Biochemist: How does a small helical binder cover greasy side chains when charged ones lie right beside them? That is the problem at this site on a bacterial CBS domain-containing protein.

The target is MQIREVLDVKPAGEIHGIDPDATVAEAVARMVERGIGSLVVLREGTLVGFITERDIVRGMHRDSVCLTGYKVSDIMEQEPLVVTPEDSVDYARDAMTKSHTSHLVVLDGNRLAGVISFHDVARACLKEANFENALLKRYIKHWPE

The starting minibinder is SIFEEKRERIKEIGSLEDPAGFAKEYLELYDIIDELPEIQQNTPLTPEELEEIIELLDMILEVSLKALMKVVKEEIANQ

Predicted complex (target, then binder):
Amino acid sequence: MQIREVLDVKPAGEIHGIDPDATVAEAVARMVERGIGSLVVLREGTLVGFITERDIVRGMHRDSVCLTGYKVSDIMEQEPLVVTPEDSVDYARDAMTKSHTSHLVVLDGNRLAGVISFHDVARACLKEANFENALLKRYIKHWPE
Amino acid sequence: SIFEEKRERIKEIGSLEDPAGFAKEYLELYDIIDELPEIQQNTPLTPEELEEIIELLDMILEVSLKALMKVVKEEIANQ
Repeated sequence: MQIREVLDVKPAGEIHGIDPDATVAEAVARMVERGIGSLVVLREGTLVGFITERDIVRGMHRDSVCLTGYKVSDIMEQEPLVVTPEDSVDYARDAMTKSHTSHLVVLDGNRLAGVISFHDVARACLKEANFENALLKRYIKHWPE
Repeated sequence: SIFEEKRERIKEIGSLEDPAGFAKEYLELYDIIDELPEIQQNTPLTPEELEEIIELLDMILEVSLKALMKVVKEEIANQ
């Protein structure tokens, strides 16, 4: 399974972004509103970083970050782990585990194609397994009787 | 089971009254998945394991976002 297949089966949705000059509180509010754990950080349409709820909690614990007083740029990951749509899901899982990151940015050439999480990978793997099983049952039951 | 233990741990951390004062324990939520033997191994996951992991990831996100939003609201109220 390739990463493009994970992107294709994600629930329909835009790539959710935020400005680096926004407050951390604004990032939390957007995550809550959309039910998501990460945002791409965009300056005038250009990817400049990546922020997760994990980054926010870490900032709170380690640096006593005030969520209303600190900016996204103060705590974001400036060098997020990047993959391509052609990369394997196994590679993505291995990369997330080794880097202790829950999300990967997907670039198709220079274009931001999406974001995938461990959750997205797990859902895609489960849906593929269920789909194959249903096809096998249909072939068996409807083979020339 | 290991998954049941992890679910109970997530619920315990999620019930903390002062998440800002206990941010370290909230950080454990993000390591819970990495500590599963099924994730540490380079082997295919069964459908049952995938369902359990999806549930754990959903619970972690819900707990984390509720705690963070509570902190945001408290900071605003104190301004």

Structural biologist: Its second and third helices face the target. Every structure, and every gain, loss or tie, is a computed estimate rather than a measurement. Replacements are always in the binder, and the partners I name belong to the target.

Biochemist: The first step is Y30F. In the second helix, Tyr30 lies against Glu53, Arg54 and Val57.

Structural biologist: This is a better predicted binder and becomes the running best. Phe30 keeps those partners and adds a hydrogen bond from its backbone to Arg54. The ring apparently suffices without the hydroxyl.

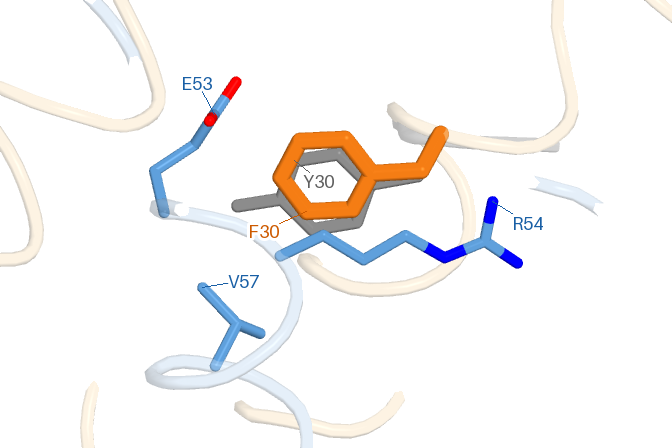
Y30F beside target Glu53, Arg54 and Val57, with the old side chain gray, the new one orange and target residues blue. Throughout, dashed lines are the polar contacts of just the one model drawn; a bond that most other predictions lack is treated as absent in the text.

Biochemist: What about Q41N, further along that helix? Gln41 has no steady partner.

Structural biologist: The predicted effect is neutral, so Gln41 stays. Asn41 finds no lasting partner either, which probably explains why shortening the amide matters little.

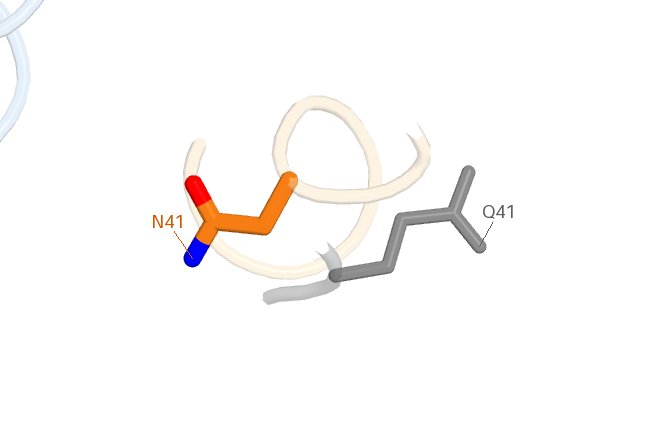
Q41N, with the old binder overlaid on the new pose and no target residue close enough to draw.

Biochemist: In the third helix, Leu68 sits among Val28, Glu53, Ile56, Val57 and Met60. What does L68F do?

Structural biologist: It gives a far poorer predicted binder. Phe68 reaches Met31 and Val32 but leaves Met60, and the pose shifts, separating binder Ala23 from Met60 and binder Lys24 from His61. The ring seems too bulky for this hollow.

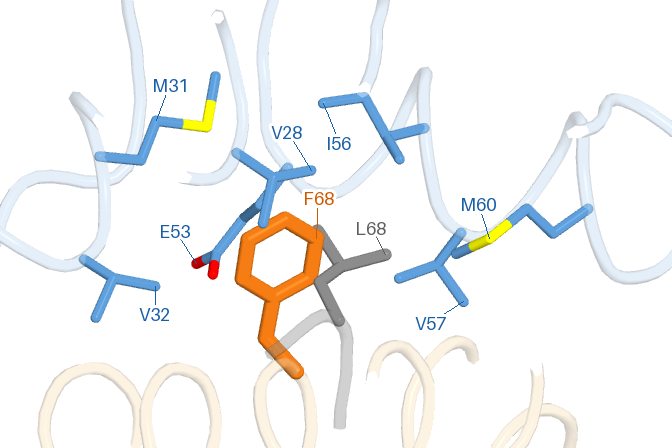
L68F among target Val28, Met31, Val32, Glu53, Ile56, Val57 and Met60.

Biochemist: And S64V, a turn away? Ser64 only grazes Glu53.

Structural biologist: The predicted effect is negative. Val64 presses against Glu53, while binder Phe30 loses that partner. A carboxylate may prefer a hydroxyl neighbor to a hydrocarbon.

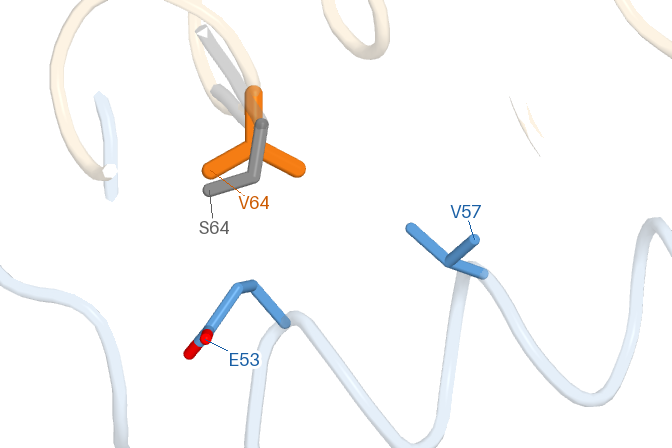
S64V near target Glu53 and Val57.

Biochemist: Asp34, in the second helix, hydrogen-bonds to His100. How does D34Q fare?

Structural biologist: It is a poorer predicted binder. Gln34 instead bonds to the Thr101 backbone and meets Phe118, while binder Ala23 and Phe30 lose contacts. Those losses, or the missing charge, may outweigh the gains.

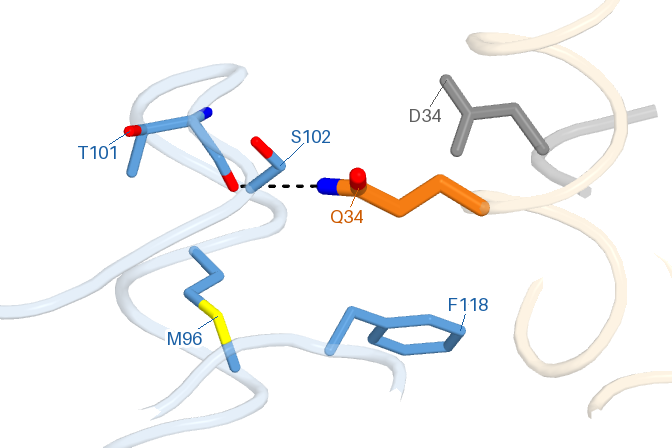
D34Q near target Met96, Thr101, Ser102 and Phe118, with the old binder overlaid on the new pose.

Biochemist: Next is V72Y, where the third helix rests on Ala25, Val28 and Leu67.

Structural biologist: The prediction is essentially unchanged. Tyr72 adds Val24 and Cys66, but binder Leu68 loses Ile56 and Val57, so gain and loss may cancel. Val72 stays.

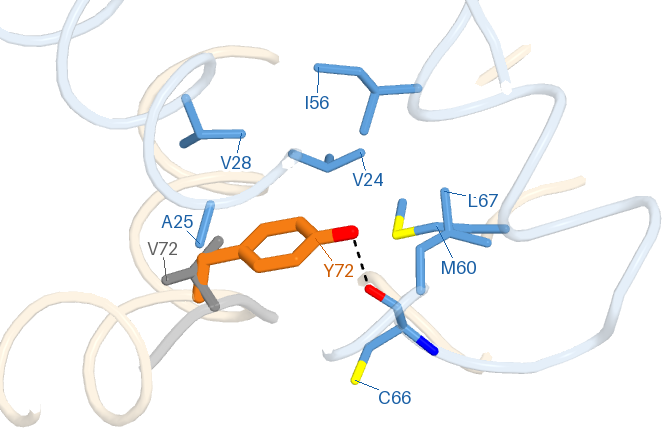
V72Y with target Val24, Ala25, Val28, Ile56, Met60, Cys66 and Leu67.

Biochemist: Ile39, in the second helix, just brushes Thr97 and Phe118. What happens with I39T?

Structural biologist: The predicted effect is strongly negative. Thr39 has no steady partner, and binder Phe30 loses Glu53 and Val57. Ile39's faint contacts cannot explain so much; perhaps it supports the binder's own fold.

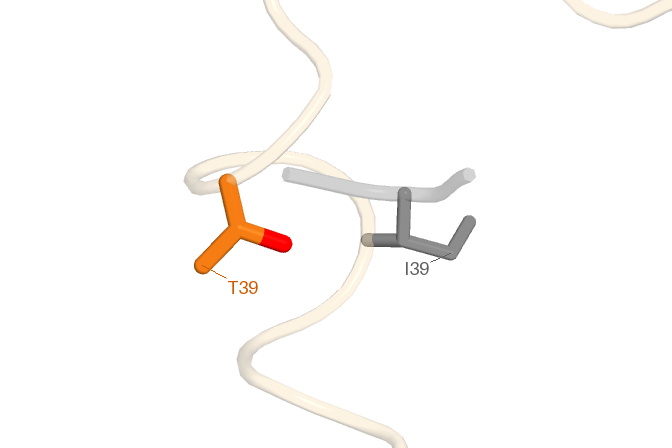
I39T, with the old binder overlaid on the new pose and no target residue near enough to show.

Biochemist: E51K reverses a charge in the third helix, where Glu51 leans on Leu126.

Structural biologist: That makes a poorer predicted binder. Lys51 still touches Leu126, so local contacts leave this unexplained, though repulsion from nearby Arg123 is conceivable.

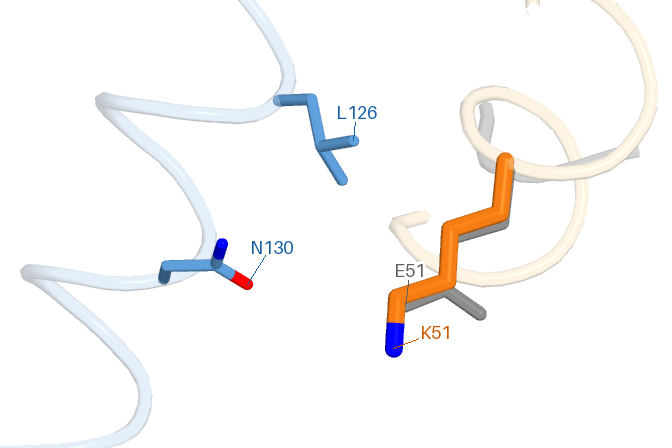
E51K beside target Leu126 and Asn130.

Biochemist: What does L68R do in the leucine's hollow around Val28, Ile56 and Val57?

Structural biologist: The result is a far poorer predicted binder, with no reliable pose from which to read contacts. Burying a long, charged side chain among these hydrocarbons is presumably costly.

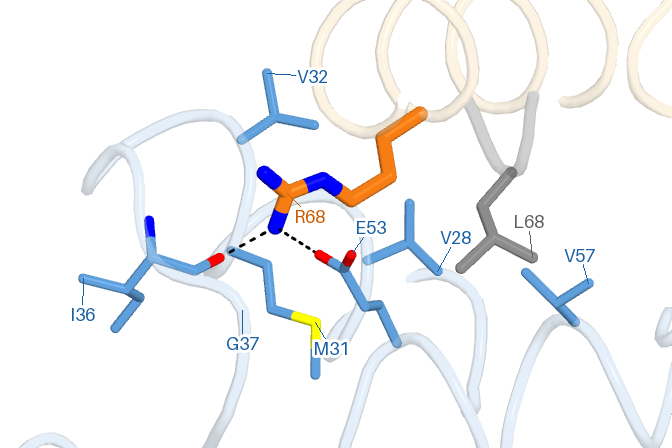
L68R with target Val28, Met31, Val32, Ile36, Gly37, Glu53 and Val57.

Biochemist: Leu27, in the second helix, covers Val57, Arg58 and His61. How about L27F?

Structural biologist: The predicted effect is negligible, and Leu27 stays. Phe27 meets the same partners, suggesting that either large hydrophobic side chain can serve.

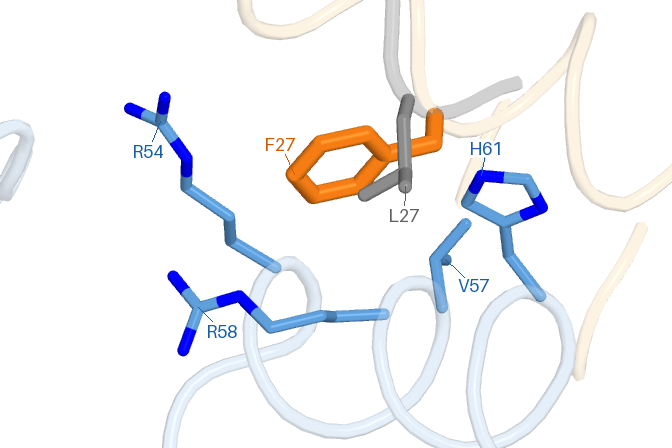
L27F beside target Arg54, Val57, Arg58 and His61.

Biochemist: Now I54D, in the third helix. Ile54 nestles against Ala122, Arg123 and Leu126.

Structural biologist: It is a poorer predicted binder. Asp54 forms a salt bridge with Arg123 and a hydrogen bond to His119, but gives up Ala122 and Leu126. Those polar bonds apparently cannot repay the lost hydrophobic cover.

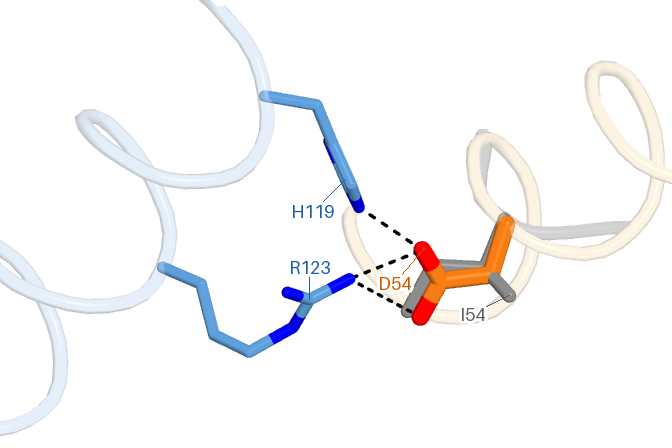
I54D near target His119 and Arg123, with the old binder overlaid on the new pose.

Biochemist: Then S64T, at the serine that skims Glu53?

Structural biologist: The two come out about level in the predictions, so Ser64 remains. Thr64 fits against Glu53. It resembles valine in shape but keeps a hydroxyl, which may be why it is tolerated.

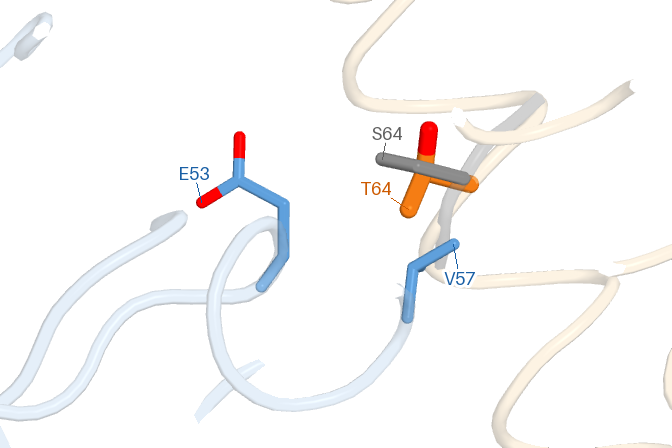
S64T near target Glu53 and Val57.

Biochemist: What of L27P, at the leucine spanning Val57, Arg58 and His61?

Structural biologist: The predicted effect is negative. Pro27 only grazes His61, and binder Ala23 and Lys24 lose it altogether. Proline offers less surface and cannot donate a backbone hydrogen bond, so it probably disturbs the helix too.

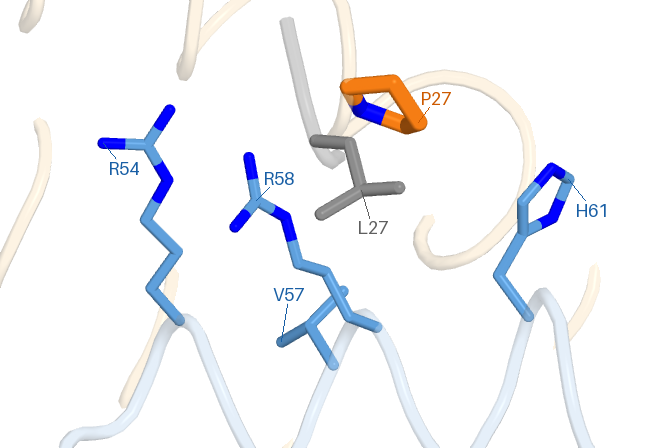
L27P beside target Arg54, Val57, Arg58 and His61.

Biochemist: And I54K, replacing the isoleucine against Ala122, Arg123 and Leu126?

Structural biologist: A poorer predicted binder results. Lys54 touches only His119, and binder Leu50 loses Cys125. With either charge unfavorable, hydrophobic packing is probably what counts here.

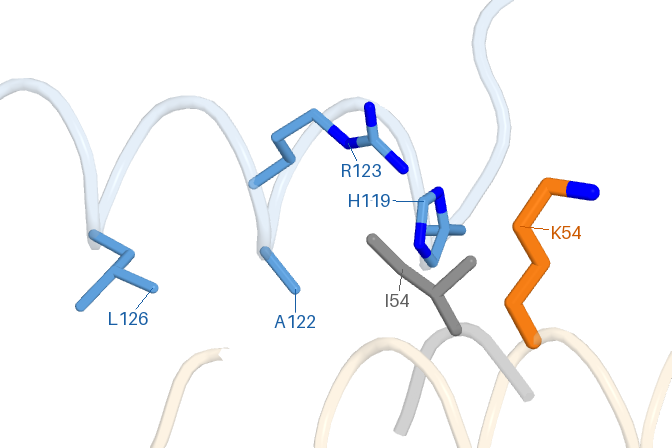
I54K with target His119, Ala122, Arg123 and Leu126.

Biochemist: S64A removes the hydroxyl from the serine lightly touching Glu53. What follows?

Structural biologist: Its predicted effect is negative. Ala64 still skims Glu53, but binder Phe30 loses it, as with valine. Serine and threonine outdo both nonpolar residues, which points to the hydroxyl rather than size.

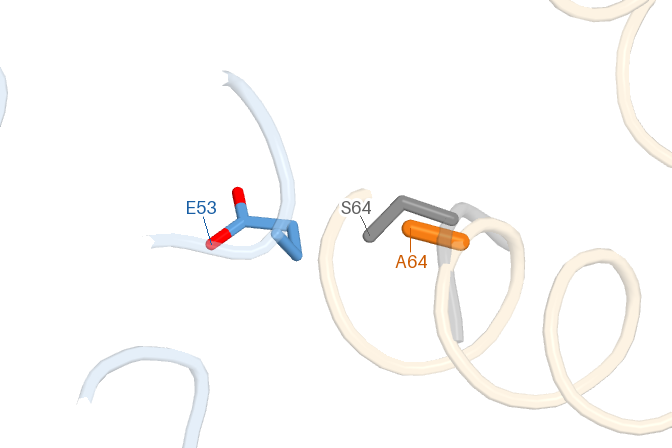
S64A beside target Glu53.

Biochemist: Pro37, in the second helix, has no steady partner. How does P37Q fare?

Structural biologist: It is a better predicted binder and becomes the running best, alongside Y30F. Gln37 hydrogen-bonds to the Thr101 backbone and lies against Ser102 and Phe118. Binder Leu36, Glu38 and Gln40 gain contacts with Phe118, Thr97 and Arg93, respectively. The amide likely anchors this stretch, and removing proline may also ease the helix. Binder Phe30 loses its backbone bond, so that seems dispensable.

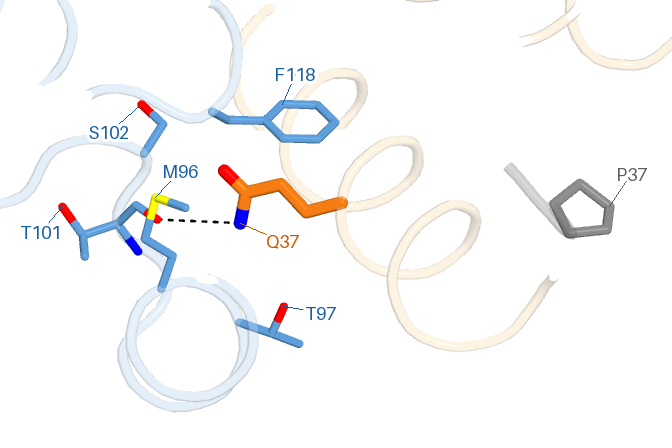
P37Q near target Met96, Thr97, Thr101, Ser102 and Phe118, with the old binder overlaid on the new pose.

Biochemist: Nearby, Gln40 now meets Arg93 and Phe118. What does Q40V do?

Structural biologist: The predicted effect is neutral, so Gln40 stays. Val40 keeps Phe118 and drops Arg93, but binder Gln41 bonds to that arginine, and binder Gln37 to Ser102 and the Met96 backbone. The neighbors seem to compensate.

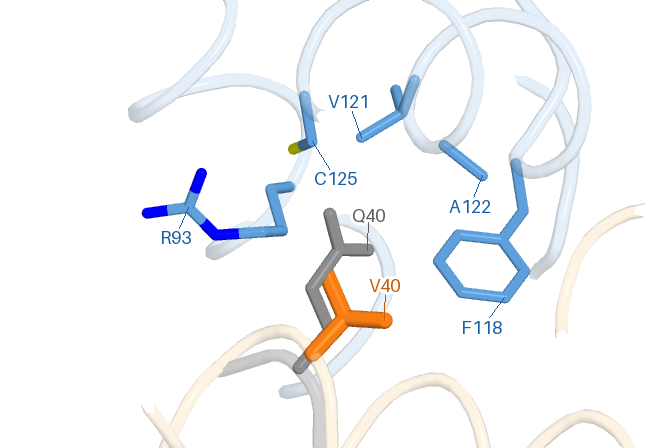
Q40V with target Arg93, Phe118, Val121, Ala122 and Cys125.

Biochemist: Which design is best overall?

Structural biologist: The one carrying Y30F and P37Q, a far better predicted binder than the start, with a confidently modelled interface.

Its sequence is SIFEEKRERIKEIGSLEDPAGFAKEYLELFDIIDELQEIQQNTPLTPEELEEIIELLDMILEVSLKALMKVVKEEIANQ

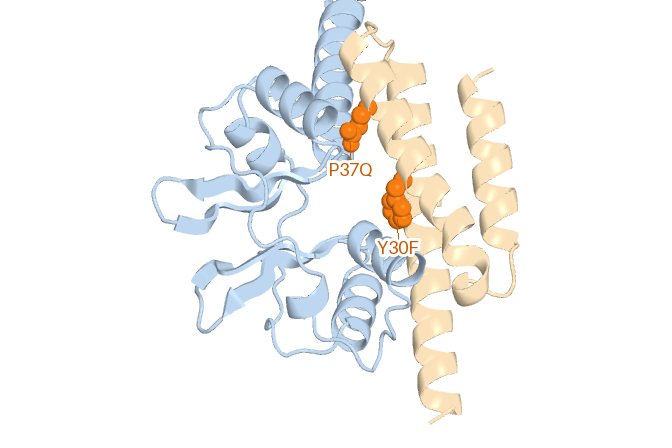
The whole final complex, with the target pale blue, the binder pale orange and the side chains that differ from the start as orange spheres.

Biochemist: So what does this target want?

Structural biologist: The predictions favor hydrophobic anchors: binder Leu68 among Val28, Ile56 and Val57, Ile54 against Ala122 and Leu126, and Phe30 with leucine or phenylalanine at 27 over Val57. Around them, they favor Gln37 reaching the Thr101 backbone, a hydroxyl at 64 beside Glu53, and keeping Asp34, which pairs with Arg54 in the final model. Binder Asp58 bonding to His119 and Arg123, and Glu75 to Thr68, also carry the modelled interface, though neither is varied here.

Binder positions 40, 41 and 72 tolerate the replacements tried. The predictions disfavor phenylalanine or arginine at 68, either charge at 54, proline at 27, lysine at 51 and threonine in place of Ile39, however little that isoleucine touches the target.